User: A tyrosine marks one edge of the site on my target, a bacterial HTH cro/C1-type domain-containing protein.

The target sequence is: MAIGERIHFFRLLRGMTQKYLGMALGFPEKSADVRLAQYETGSRTPKADLTAALAQVLDVSPHALSVPDIDSYVGLMHTLFTLEDNYGLKISEMDGEVCLKVDVRKNKDAAQLHEMLCSWQQAAAMLEAGEISKEDYDKWRYHYPEFDKAQNYVKVPPRDLF

The starting 73-residue minibinder is: DFDFDLSGLSPDEQAMFRRWVRNVIERLADGGMSEEDLEELIREAAESDGFGVFAPFFEAFMAEVRAELRRRQ

Modelled complex:
């Protein structure tokens, strides 16, 4: 479900019909739209190789497609609670507004998340200041972490990183 | 070369629409989408949460696309 909604969002952003995207993935012309629609509705879930092909055609990271199940309000809340338990996310209030912050001292994962959020905040601030375009900001987000200067995007660095 | 008055949209919305227009024109120019396909895409986009804000501009955009494709053919 959630990956299907991400595929739909990026397909529209890239100006593609379901038929166009399906044919770009190698589906036969006569079934390209129907097969693509099945992935967007969640009737089928793409495996890793198709997800990578989708990401390449849509010009995004595969991680921009493979998001947690956040397509229900209850599921979204339990995702946030999981981030509280494991990454130090905390609900709070500032100037009468509800806000989220990270307790950076909870554990190493909270400190890593905070560093990554700082990088995101810097990109957002550059957009607000007019220093980068909306297109640049979107490329930063949808290809995350490719254009970010932060290190160690995995909990255990891959052995073949070098 | 798209010069519609987009001042009713936020700067982010304007940038998204211009990029979307550029993408759609390239799909049509490479032969991967027909004018009929574009009409379907526009109907879908007009009904979407993220792209419905552009609905007032789609008919004029479609007219401009038809004119541009005639010039390239």
């Amino acid at each position: 479900m959630a990956i299907g909604e991400r595929i739909h969002f990026f397909r529209l952003l890239r100006g593609m019909t379901q038929k166009y995207l399906g044919m770009a993935l190698g589906f036969p012309e006569k079934s390209a739209d129907v097969r693509l629609a099945q992935y967007e509705t969640g009737s089928r879930t793409p495996k890793a190789d198709l997800t990578a092909a989708l990401a390449q055609v849509l010009d995004v990271s595969p991680h921009a497609l493979s998001v947690p199940d956040i397509d229900s309000y209850v599921g979204l809340m339990h995702t946030l609670f999981t981030l509280e338990d494991n990454y130090g996310l905390k609900i709070s209030e500032m100037d009468g507004e509800v806000c989220l912050k990270v307790d950076v001292r909870k554990n190493k994962d909270a400190a890593q998340l905070h560093e990554m959020l700082c990088s995101w905040q810097q990109a957002a601030a550059m957009l607000e200041a007019g220093e980068i375009s909306k297109e640049d900001y979107d490329k930063w987000r949808y290809h995350y972490p490719e254009f970010d200067k932060a290190q160690n995007y995995v909990k255990v660095p891959p052995r073949d990183l070098f | 070369d798209f010069d519609f008055d987009l001042s009713g949209l936020s700067p982010d919305e304007q940038a998204m629409f211009r990029r979307w227009v550029r993408n759609v024109i390239e799909r049509l120019a490479d032969g991967g989408m027909s004018e009929e396909d574009l009409e379907e895409l526009i109907r879908e986009a007009a009904e979407s949460d993220g792209f419905g804000v552009f609905a007032p501009f789609f008919e004029a955009f479609m007219a401009e696309v038809r004119a541009e494709l005639r010039r390239r053919q």

How do they meet?

Reply: All structures and binding effects here are predictions, not experimental findings. That tyrosine, target Y20, touches binder R27, D30 and M33. The binder's first helix runs past target L12 to G15 and also reaches target K134, E135 and D138. Its second helix meets target H8, R11, L12 and the loop around G15.

User: For the first trial, is a variant with A15→I, L41→V and E44→R expected to bind less well than the start?

Reply: Yes, it is predicted to bind far less well, and no reliable pose emerges. In the second helix, binder E44 hydrogen-bonds to target H8 and pairs with target R11, which arginine might repel. Changed packing at binder positions 15 and 41 could also matter. The starting design remains the current lead.

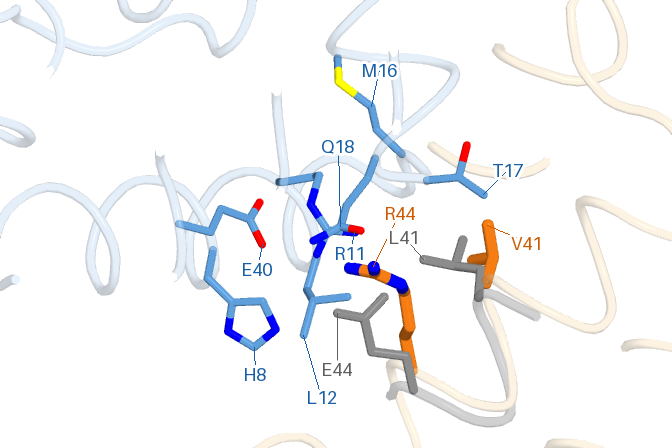
E44→R and L41→V are laid onto the earlier pose near target H8, R11 and T17, with old side chains gray, new ones orange and target residues blue. Only one of the repeated predictions is pictured each time, with dashes for its possible hydrogen bonds; only those that persist from model to model count as bonds in the text.

User: What happens to binding with R19→Y, N23→E and F51→L?

Reply: Predicted binding stays level, so the current lead stands. Binder Y19 gives up a salt bridge to target D138 for a hydrogen bond to target R14, while binder positions 23 and 51 lose contact with target L13. Gains may offset losses.

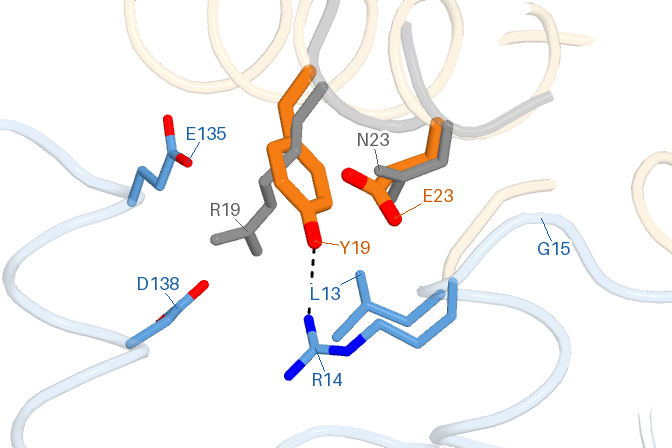
R19→Y and N23→E are shown with target L13, R14, E135 and D138.

User: Are W20→Q, L41→R and S48→A likely to hurt the interaction?

Reply: Yes, they are predicted to hurt it badly, leaving the pose uncertain. Binder W20 and L41 normally rest against target L13 and G15 respectively, and polar replacements may suit that surface poorly.

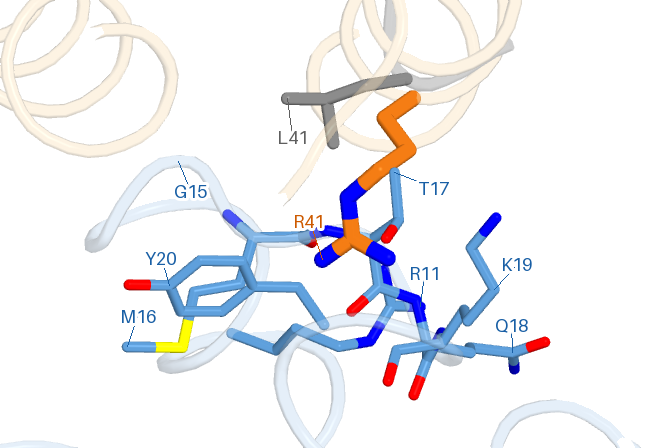
L41→R is laid onto the earlier pose near target R11, G15 and T17.

User: Would you expect M16→V, I25→D and G50→R to help engagement?

Reply: Yes, they are expected to help, and this variant becomes the current lead. Binder V16 touches target K134 instead of L13, and R50, in a binder loop, reaches target F9, where glycine offers no side chain. Binder D25 makes no lasting contact. The added reach may help, but no substitution is isolated.

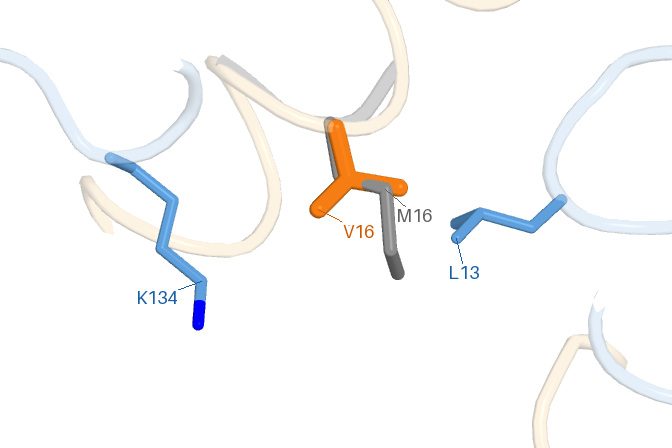
M16→V is shown with target L13 and K134.

User: Is binding expected to weaken after adding R19→V, G32→L and S48→D?

Reply: No, predicted binding improves, and all three join the current lead. Binder V19 forfeits salt bridges to target D59 and E135 but still touches E135, and removes a positive charge beside target R14. Binder loop residues L32 and D48 settle against target Y20 and L12, and binder R50 gains bonds to target E5 and H8. Less repulsion and fuller packing may both contribute.

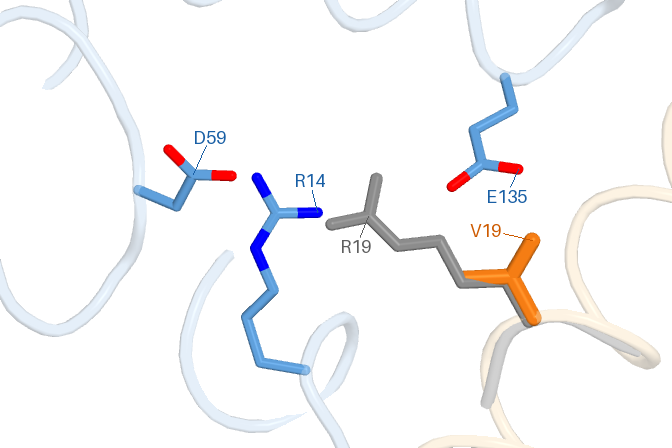
R19→V is shown with target R14, D59 and E135.

User: What happens with E44→V, A45→M and D48→A?

Reply: Predicted binding deteriorates sharply, with no dependable pose. Valine cannot reproduce binder E44's bonds to target H8 and R11, a plausible cause, although both other substitutions lie by target L12 and could disturb the fit.

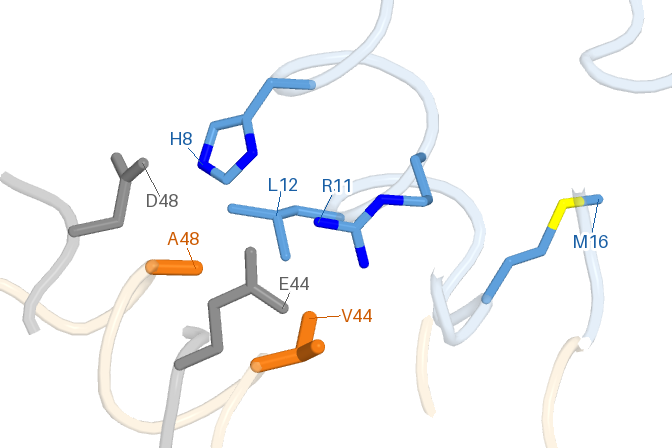
E44→V and D48→A are shown with target H8, R11 and L12.

User: Are V19→R, R22→N and V24→M likely to hurt?

Reply: Yes, a large loss is predicted. Binder R19 regains its salt bridge to target E135 but again sits near the like-charged target R14, while binder N22 loses its own bridge to E135. Binder M24 keeps the contact with target G15.

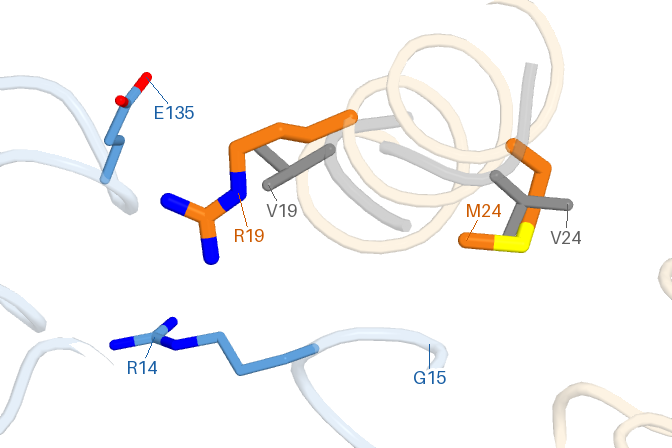
V19→R and V24→M are shown with target R14, G15 and E135.

User: Would you expect R22→H, R27→I and F51→V to help?

Reply: No, they are expected to hinder engagement greatly. The salt bridge to target E135 disappears, isoleucine cannot hydrogen-bond to the target backbone at R14 and G15, and the small valine only grazes the target's hydrophobic L12 and L13.

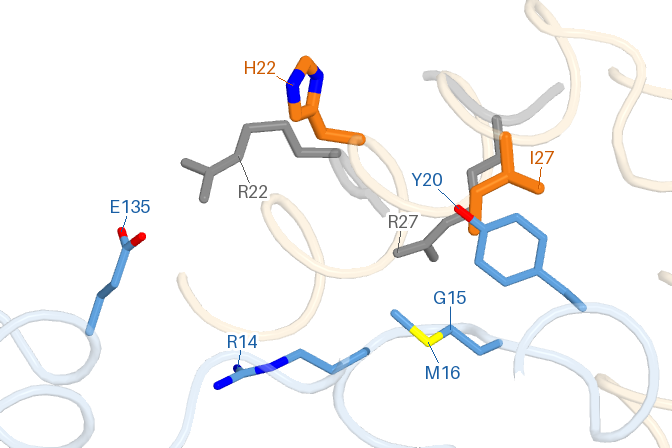
R27→I and R22→H are shown with target R14, G15, Y20 and E135.

User: Is a variant with V24→S, D37→Y and R50→Y expected to bind less well than the current lead?

Reply: Yes, predicted binding is much weaker. Binder Y37 gains contacts with target G15, T17 and Y20, but binder S24 lets go of G15. Binder Y50 still covers target F9 without arginine's bonds to target E5 and H8. The losses apparently dominate.

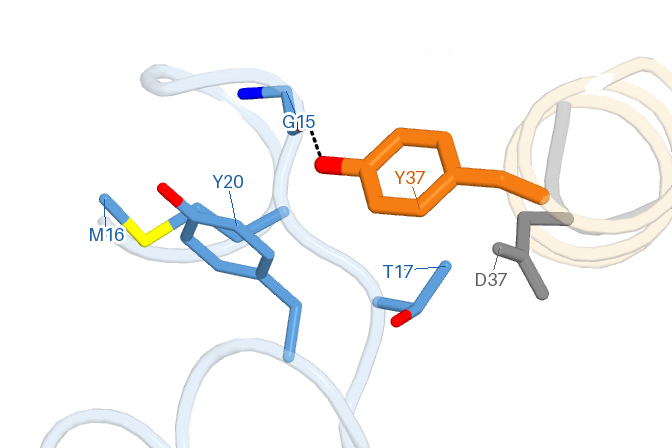
D37→Y is shown with target G15, T17 and Y20.

User: What happens when the binder carries R27→N, L32→K and D37→E?

Reply: Modelled binding stays level, and the current lead is kept. Binder N27 preserves the hydrogen bonds to the target backbone at R14 and G15, suggesting that these matter more than arginine's charge. Binder K32 still lies against target Y20, and binder E37 pairs with target K19.

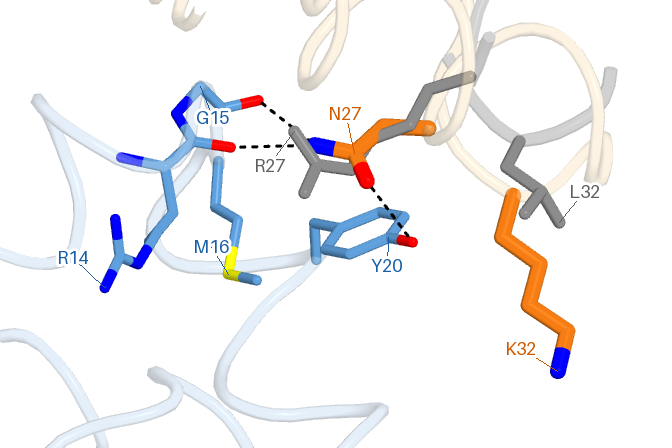
R27→N and L32→K are shown with target R14, G15 and Y20.

User: Are D12→W, A15→Q and R50→F likely to hurt?

Reply: Yes, the predicted damage is large. Binder W12 adds contacts with target L127 and E128, and binder Q15 bonds to the backbone of target K134. However, binder F50 keeps only target F9, again suggesting that a ring cannot replace arginine's polar bonds.

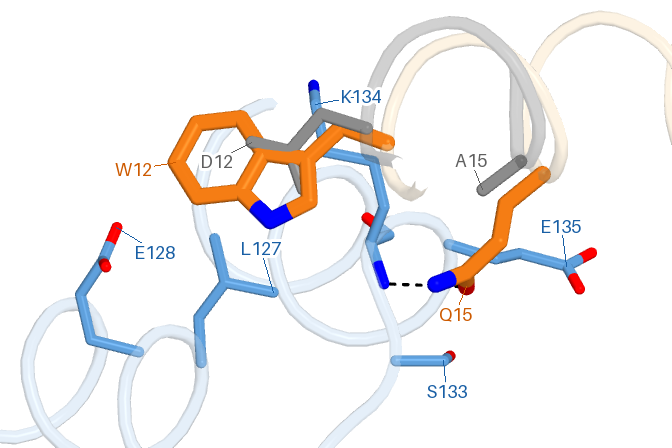
D12→W and A15→Q are shown with target L127, E128 and K134.

User: Would you expect R27→D, E44→W and F51→V to help?

Reply: No, weaker engagement is expected, in a different pose. Binder D27 pairs with target R35, while binder W44 and V51 move toward target A24. Losing three sets of original contacts together may explain the shift.

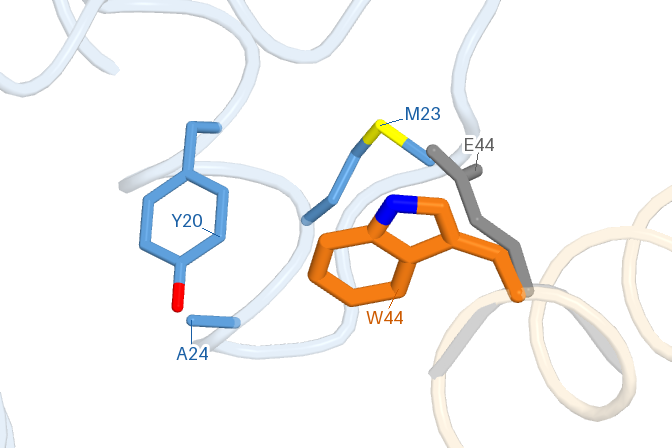
E44→W is shown with target Y20, M23 and A24, with the old binder laid onto the new pose.

User: Is binding expected to suffer with D37→E, I42→V and A45→S?

Reply: No, predicted binding is comparable, and the current lead stays. These second-helix positions have little or no target contact before or after, which may explain their tolerance.

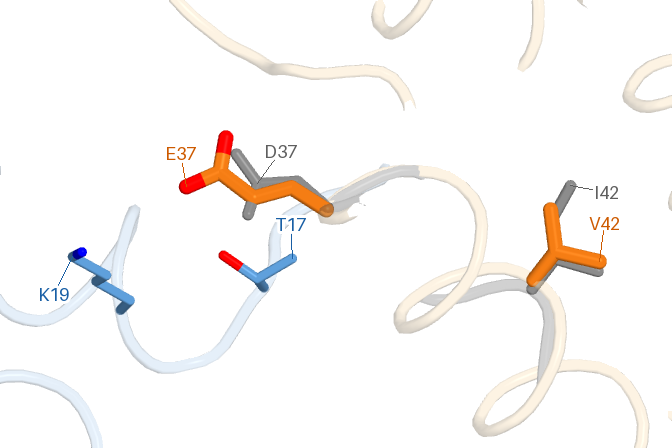
D37→E and I42→V are shown with target T17 and K19.

User: What happens with A15→G, V16→T and L32→Q?

Reply: Predicted binding holds steady, so none is carried forward. Glycine loses most of the contact with target K134, but binder T16 hydrogen-bonds to that lysine and binder Q32 to target Y20, perhaps compensating.

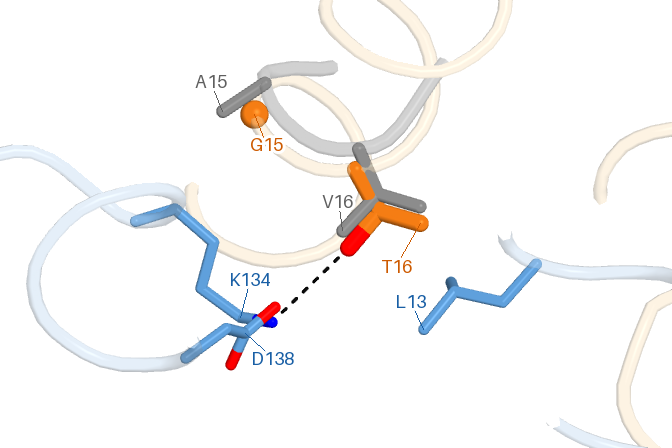
V16→T and A15→G are shown with target L13, K134 and D138.

User: Are R22→L, L32→F and R50→Q likely to hurt?

Reply: Yes, they are predicted to hurt the interaction. Binder F32 maintains contact with target Y20, but replacing the arginines removes salt bridges to target E135 and E5, the likelier cause.

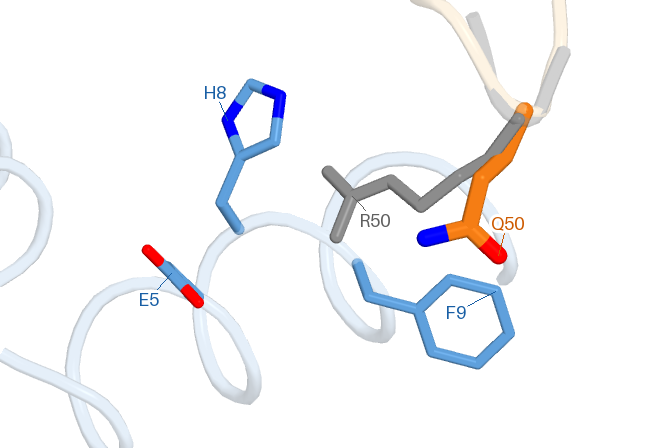
R50→Q is shown with target E5, H8 and F9.

User: Would you expect R22→Q, R27→F and L41→F to help?

Reply: No, far poorer engagement is expected. Both rings lie against target G15 and M16, but that packing seemingly cannot make up for the lost salt bridge to target E135 and backbone bonds to target R14 and G15.

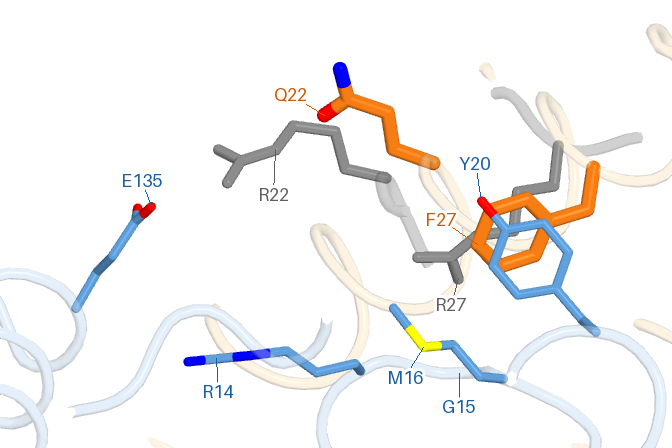
R27→F and R22→Q are shown with target R14, G15, Y20 and E135.

User: Is a variant with D12→V, L32→G and L41→S expected to bind less well?

Reply: Yes, a steep decline is predicted. Binder V12 leaves target K134, and binder G32 scarcely reaches target Y20. Binder S41 hydrogen-bonds to the backbone of target G15, but binder W20 and V24 lose their packing there, possibly a poor exchange.

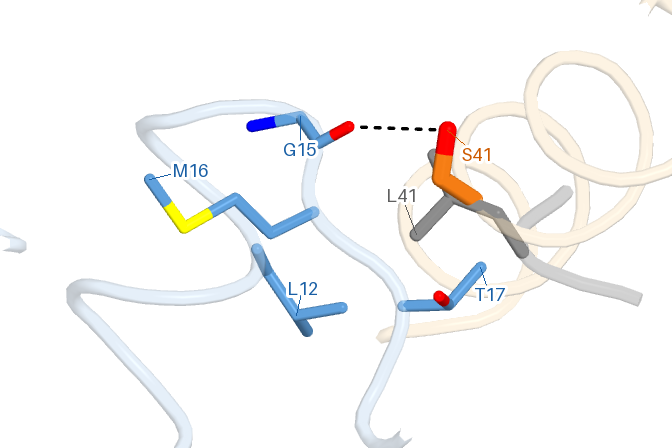
L41→S is shown with target L12, G15, M16 and T17.

User: Which design is best overall?

Reply: The current lead, carrying M16→V, R19→V, I25→D, G32→L, S48→D and G50→R, has a confidently modelled interface and is predicted to bind far better than the start.

Its sequence is: DFDFDLSGLSPDEQAVFRVWVRNVDERLADGLMSEEDLEELIREAAEDDRFGVFAPFFEAFMAEVRAELRRRQ

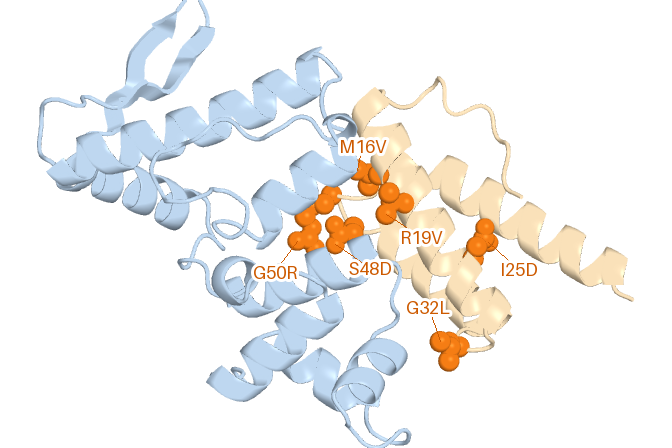
The final complex shows the target in pale blue and the binder in pale orange, with side chains that differ from the start as orange spheres.

User: What does this target want from a binder?

Reply: Substitutions come in threes, so individual roles are inferences. The predictions favor matched charges: binder R22 for target E135, binder R50 for target E5, and binder E44 for target R11, with the last two also hydrogen-bonding to target H8. Binder position 27 suits a hydrogen-bond donor, arginine or asparagine, facing the target backbone at R14 and G15.

They also favor hydrophobic cover, with binder W20, V24 and L41 around target G15, and binder F51 over target F9, L12 and L13. Binder position 19 does well with a neutral valine, and position 32 with a side chain long enough to reach target Y20. The predictions disfavor removing those three charges, putting a nonpolar residue at binder position 27, or making the cover over target G15 polar, even when new contacts appear elsewhere.